Nanobody variants against profilin-2

The target was profilin-2: MSWQSYVDDHLMCEVEGNHLTHAAIFGQDGSVWAQSSAFPQLKPAEIAGINKDFEEAGHLAPTGLFLGGEKYMVVQGEAGAVIRGKKGPGGVTIKKTTQALVFGIYDEPMTGGQCNLVVERLGDYLIESGL

The starting nanobody, numbered sequentially along its chain, was: QVQLVETGGGLVQPGGSLRLSCTASGFTIDDYIMNWVRQAPGKGLEWLSRIFPGPDITKYADSVKGRFTISRDNAKNTLYLQMNSLQPDDTAVYFCARQIPLPGRRESYYDSWGQGTQVTVSS

Computed backbone of the complex, before any changes:
Amino acid sequence: MSWQSYVDDHLMCEVEGNHLTHAAIFGQDGSVWAQSSAFPQLKPAEIAGINKDFEEAGHLAPTGLFLGGEKYMVVQGEAGAVIRGKKGPGGVTIKKTTQALVFGIYDEPMTGGQCNLVVERLGDYLIESGL
Amino acid sequence: QVQLVETGGGLVQPGGSLRLSCTASGFTIDDYIMNWVRQAPGKGLEWLSRIFPGPDITKYADSVKGRFTISRDNAKNTLYLQMNSLQPDDTAVYFCARQIPLPGRRESYYDSWGQGTQVTVSS
Repeated sequence: MSWQSYVDDHLMCEVEGNHLTHAAIFGQDGSVWAQSSAFPQLKPAEIAGINKDFEEAGHLAPTGLFLGGEKYMVVQGEAGAVIRGKKGPGGVTIKKTTQALVFGIYDEPMTGGQCNLVVERLGDYLIESGL
Repeated sequence: QVQLVETGGGLVQPGGSLRLSCTASGFTIDDYIMNWVRQAPGKGLEWLSRIFPGPDITKYADSVKGRFTISRDNAKNTLYLQMNSLQPDDTAVYFCARQIPLPGRRESYYDSWGQGTQVTVSS
């Protein structure tokens, strides 16, 4: 699987003793480039909402971020670059690159900061590589 | 053990064409970002082209865009560089390189590359 080693080795890797629960790399059209084994099946409307929020910061805040029907409260992101969500003690980071979306979903004991670190690090690497 | 072997260099006239090959062993080339780079006499390395895992994503340096084409044949585990409209300034040793993320960093790192193949463009 072409992108699978990036998910397995550079997203699902250990970060300060912890791991993401789920991770994936999608094309911005919603195509799955690679994903961890139990990554939620995203609906077309969920991808469209994510892309709209990257275009217009704050789009998802009133209604929430949905991944496979699961709702996350939108928290402080970075306009046009990063969407962050919380669900109980867990959450999600979504990093936009030029051509892809990088997802990381975490639960305790991993922190939101650790999730941000690993997801955004790979996203920045892809941007630097021209992706 | 990871290995990359470049072949296909040689002497060509200006305006000519060459196709370079890079055969990989010890890994699957479609699982990594792969690059062509070159080194002209007395100069540093110049990045030329990059191909990403999966179909249809490639990048080129401005100096070769429109003249060079990167591709791969996954069945042969081989990377290619088709070079057209060659000029004397294209004279260099050409290398293929596997790219990985540096641990804990966002920068590119070439962790494997071959000994290169000489391309000489001269009348």

All structures and changes in binding described here were computed, and none was checked by experiment.

1. R105E, in the binder's CDR3, left predicted affinity about the same as that of the starting design, which remained the reference. The arginine had only grazed target R121, and the glutamate found no lasting partner. Although binder L102 gained contacts with target H10, L122 and Y125, reversing the charge at this apparently peripheral position brought no net benefit.

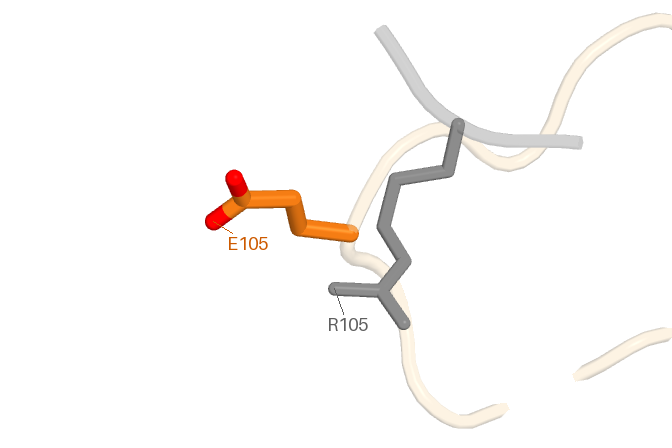
R105E, with the old binder laid onto the new pose, the old side chain gray and the new one orange; target residues, blue in close-ups, are too distant to be drawn here. Here and below, any dashes link polar atoms that lie close in one sampled model; the description keeps to bonds found in a majority of the models.

2. F52D, in CDR2, was predicted to destabilize the complex severely. The phenylalanine had rested against target W3, S129, G130 and L131, bridging the two ends of the target chain. With aspartate, the binder could not be placed reliably. A short, polar side chain probably could not replace a ring lying against tryptophan and leucine.

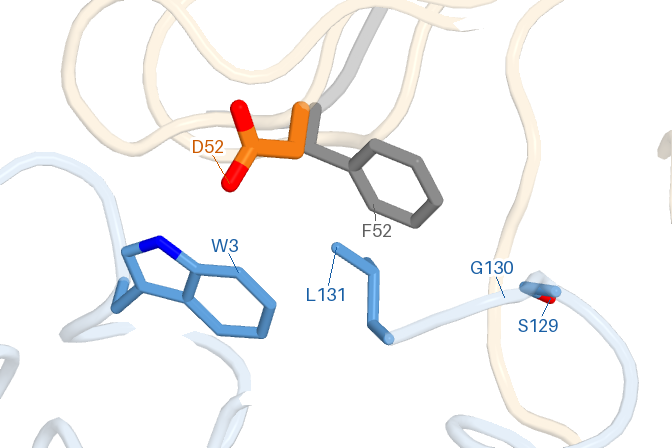
F52D with target W3, S129, G130 and L131.

3. I33W, in CDR1, ranked far lower than the reference. The isoleucine had packed against the helical target residues Y6 and Y125, with a backbone hydrogen bond to Y6. No dependable model of the new complex emerged. Since both side chains are hydrophobic, the likely difficulty was fitting a broad indole into the space beside the tyrosines.

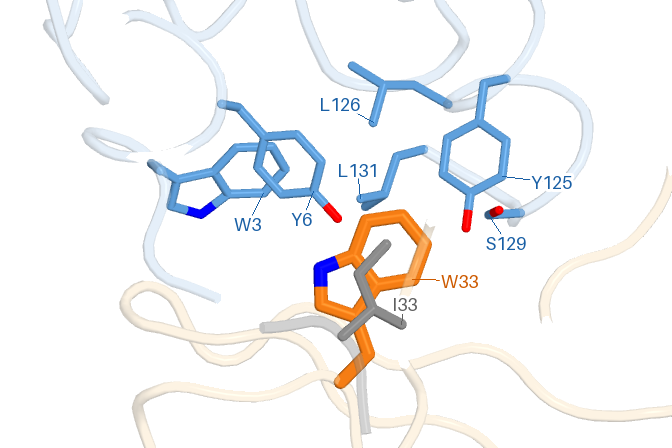
I33W with target W3, Y6, Y125, L126, S129 and L131.

4. P101V, in CDR3, caused a large decrease in predicted affinity. Valine touched the same target residues as proline, Y6, H10 and Y125, while elsewhere binder D30 lost its hydrogen bond to target S2. These contacts hardly explained so large a penalty. The proline ring, which restricts the backbone, may have held the loop in a suitable shape.

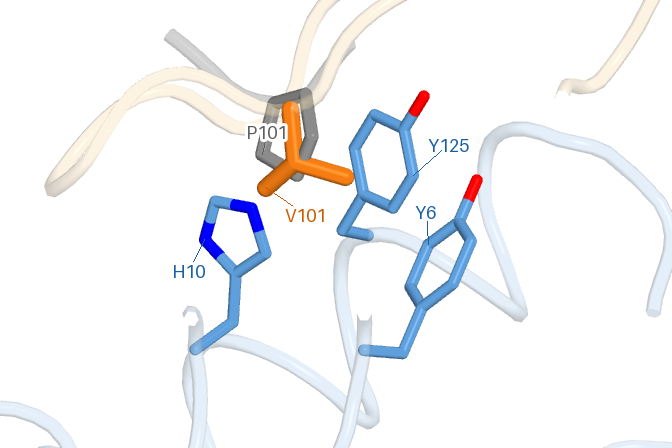
P101V with target Y6, H10 and Y125.

5. D31G, in CDR1, increased predicted affinity, and this variant became the reference. The aspartate had brushed target M1, S2, S5 and Y6, and glycine stayed loosely near the last three. Binder G54 gained a backbone hydrogen bond to target W3, while binder D30 lost its bond to target S2. Removing a charged group with no firm partner may have let the binder settle better against the target's N-terminal helix.

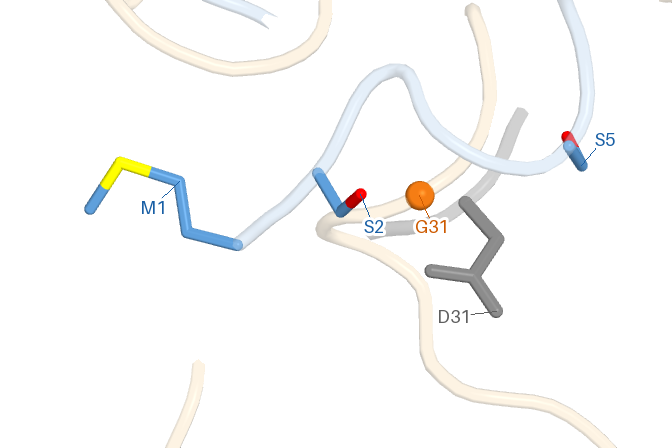
D31G with target M1, S2 and S5.

6. P53N, in CDR2, was predicted to be highly damaging. Proline had lain against target S2 and W3, whereas the asparagine variant had no trustworthy binding geometry. The mutation probably cost both a snug fit against the tryptophan and a constraint on the CDR2 backbone.

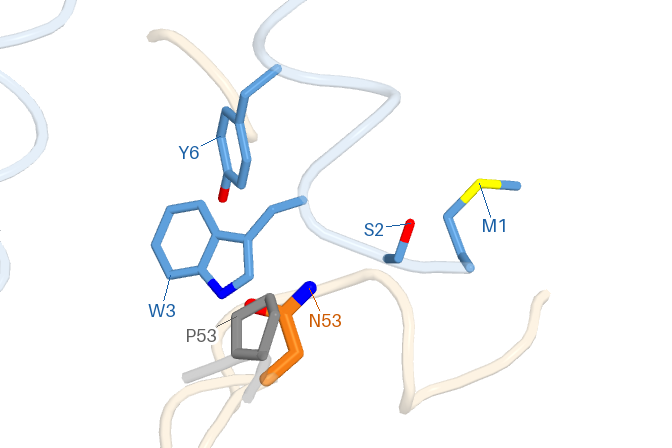
P53N with target M1, S2, W3 and Y6.

7. G54E, in CDR2, was predicted to be tolerated, with no gain to displace the reference. Glutamate retained the hydrogen bond that glycine had made to target W3. Because this was a backbone interaction, it could presumably persist while a flexible, charged side chain stayed in solvent.

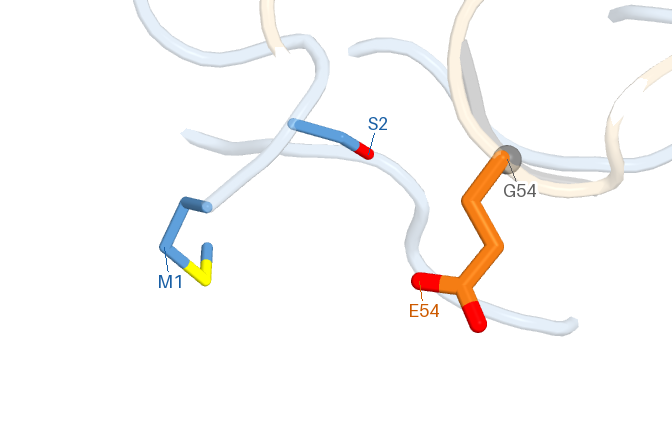
G54E with target M1 and S2.

8. R106Q, in CDR3, was expected to help and was carried forward with D31G. The arginine had formed a salt bridge with target E128. Glutamine instead lay against target D124, and binder Q99 gained packing against target Y125. The shorter, neutral residue may have allowed CDR3 to sit better, at little cost if the salt bridge was exposed to water.

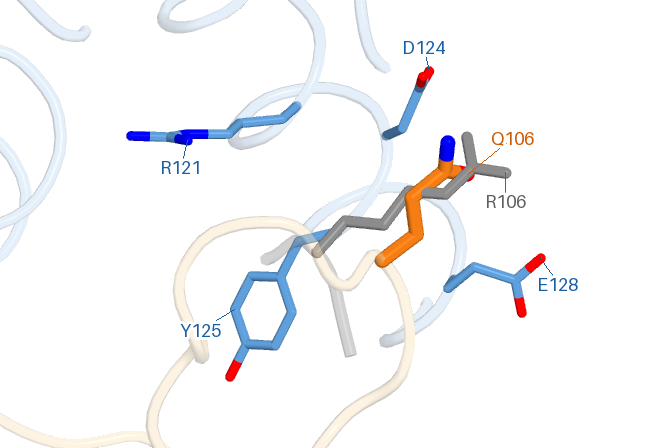
R106Q with target R121, D124, Y125 and E128.

9. P103Y, in CDR3, ranked level with the reference and was not retained. Proline had made no persistent target contact, whereas tyrosine reached the helical target residues R121 and L122. Meanwhile, binder Q106 lost its contact with target D124, so a gain in one part of the loop may have been offset in another.

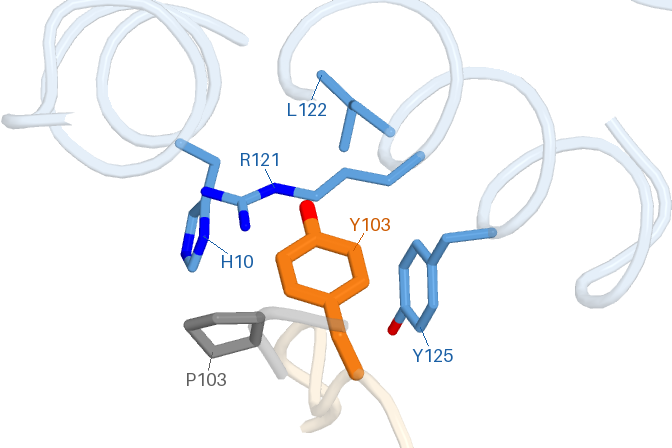
P103Y with target H10, R121, L122 and Y125, the old binder laid onto the new pose.

10. With G54F, predicted affinity decreased. Glycine had made backbone hydrogen bonds to target S2 and W3 in the current reference, and phenylalanine kept only the latter. Its ring reached target W33, and binder I33 gained contact with target W3. Given that glutamate had been tolerated here, accommodating the rigid aromatic group probably cost more than the added packing returned.

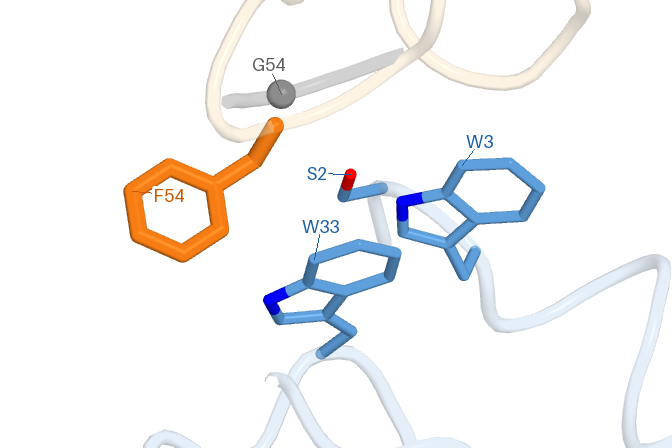
G54F with target S2, W3 and W33.

11. F52N was expected to hurt binding greatly. No reliable arrangement of the complex was found once the ring against target W3, S129, G130 and L131 was gone. Neutral asparagine thus fared like aspartate, suggesting that the main problem in both variants was the loss of a large nonpolar surface.

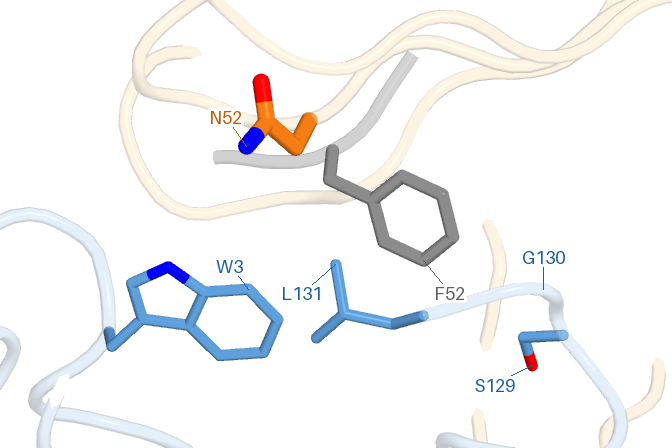
F52N laid onto the earlier design's pose, with target W3, S129, G130 and L131.

12. I100R, in CDR3, was predicted to stabilize the complex and joined D31G/R106Q in the reference. Isoleucine had scarcely reached target Y125, while arginine made a backbone hydrogen bond to it. Binder L102 also gained packing against target H10, R121 and L122. In exchange, binder I33 lost its backbone bond to target Y6, and binder Q99 and P101 ceased to pack against target Y125. The benefit seemed to come from a repositioned loop, since the new charge formed no salt bridge with the target.

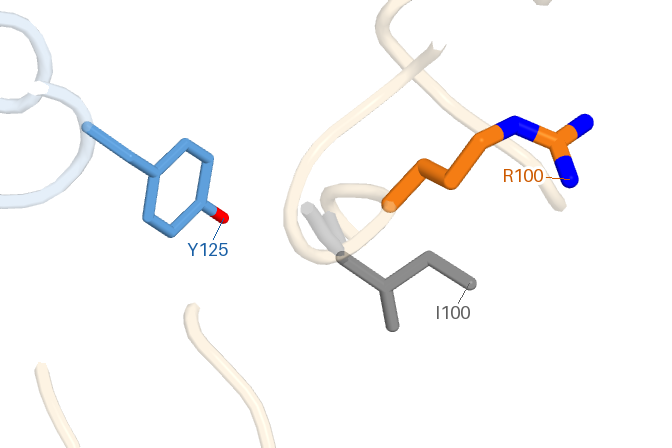
I100R with target Y125.

13. L102Y, in CDR3, sharply decreased predicted affinity. Leucine had nestled among target H10, R121, L122 and Y125, and tyrosine kept all of these except L122. The branched aliphatic side chain probably fitted this surface between helices in a way that a longer, flat ring with a polar tip could not.

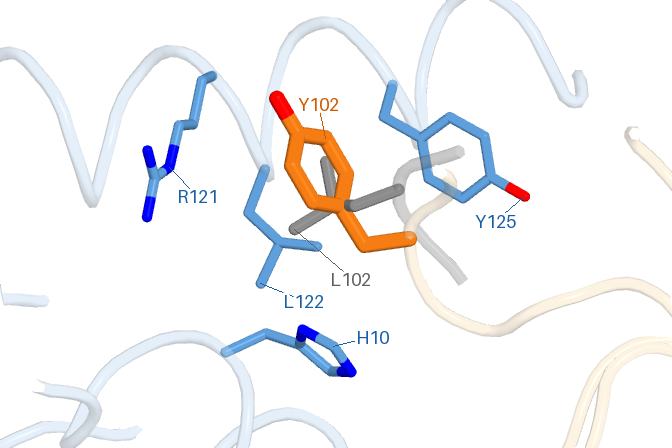
L102Y with target H10, R121, L122 and Y125.

14. P53V ranked far lower than the reference. Valine preserved the packing against target S2 and W3 and added Y6, but the backbone hydrogen bond to W3 disappeared. Packing was also lost between binder K59 and target G130, and between binder P101 and target Y6. Together with P53N, this suggested that proline's particular geometry mattered and that hydrophobicity alone was insufficient.

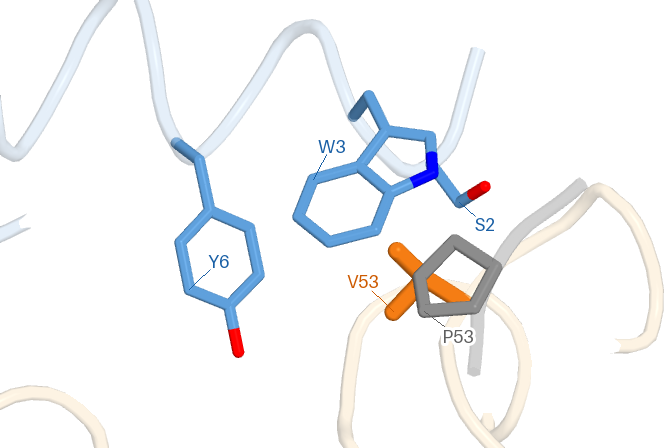
P53V with target S2, W3 and Y6.

15. K59L, in CDR2, had little effect on predicted affinity, and the reference stood. Lysine had both touched target G130 and hydrogen-bonded to its backbone, whereas leucine kept only the packing. That bond to the target's C-terminal loop apparently contributed little, perhaps because water could satisfy the backbone equally well.

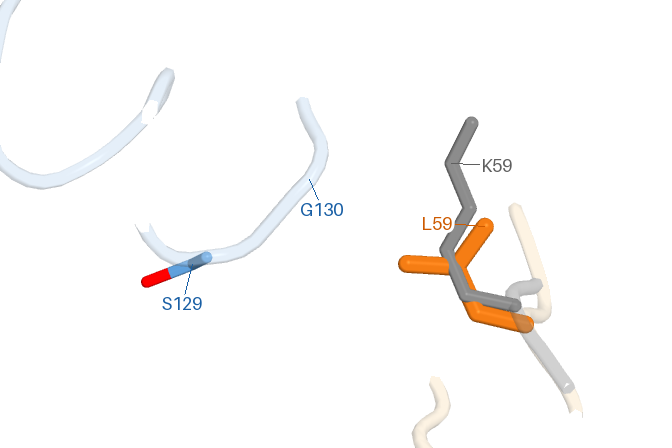
K59L with target S129 and G130.

16. K59N was predicted to be neutral and was not adopted. Asparagine reproduced both the packing and the hydrogen bond that lysine had made with the backbone of target G130. Taken with K59L, this implied that neither the length nor the positive charge of lysine was essential.

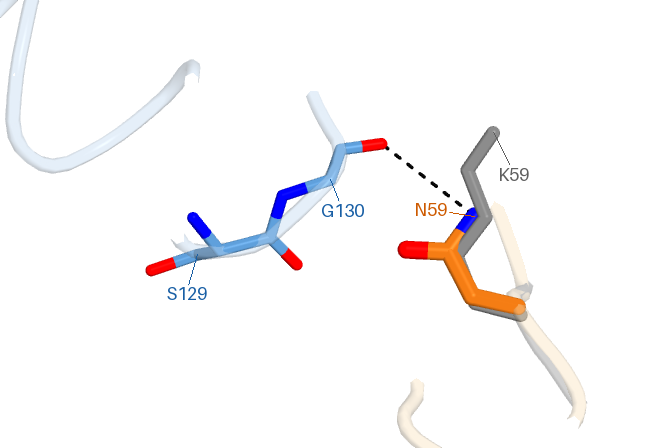
K59N with target S129 and G130.

The best design overall was variant 12, which carried D31G/I100R/R106Q, ranked far higher than the start and had a confidently predicted interface. Its sequence was: QVQLVETGGGLVQPGGSLRLSCTASGFTIDGYIMNWVRQAPGKGLEWLSRIFPGPDITKYADSVKGRFTISRDNAKNTLYLQMNSLQPDDTAVYFCARQRPLPGRQESYYDSWGQGTQVTVSS

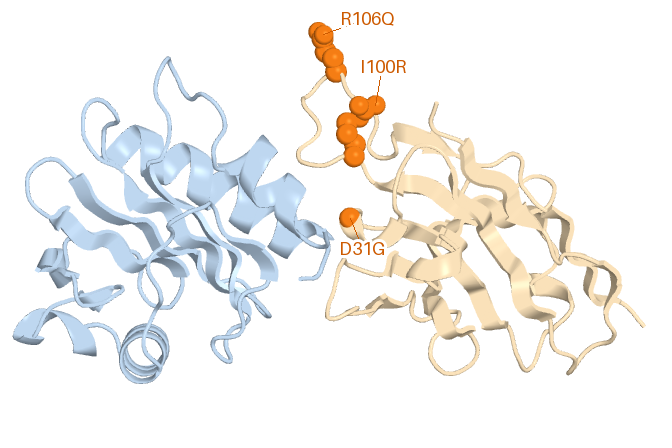
The whole final complex, with the target pale blue, the binder pale orange and the side chains that differ from the start shown as orange spheres.

The predictions favored a binder that covered the target's N-terminal and C-terminal helices and the adjoining chain ends with closely fitted, mostly nonpolar side chains. In CDR2, this meant an aromatic F52 against target W3 and L131, and a proline at 53 against target S2 and W3. In CDR1, it meant a moderately sized aliphatic I33 beside target Y125. In CDR3, it meant a proline at 101 against target Y6 and H10, followed by a leucine reaching target L122. Hydrogen bonds from binder R50 to target S129 and from binder Q99 to target Y125 and S129 supplemented this core, as did packing of binder P55 and I57 against target W33, although these positions were not varied.

Around the core, the predictions preferred glycine to aspartate at binder position 31, arginine to isoleucine at 100, and glutamine to arginine at 106. Positions 59, 103 and 105 accepted the substitutions tried, and 54 accepted glutamate. The changes to avoid were small polar residues at 52, replacement of the prolines at 53 and 101, and bulky aromatic rings at 33, 54 and 102. On this surface, predicted affinity appeared to depend more on side-chain fit and loop shape than on added bulk or charge pairing.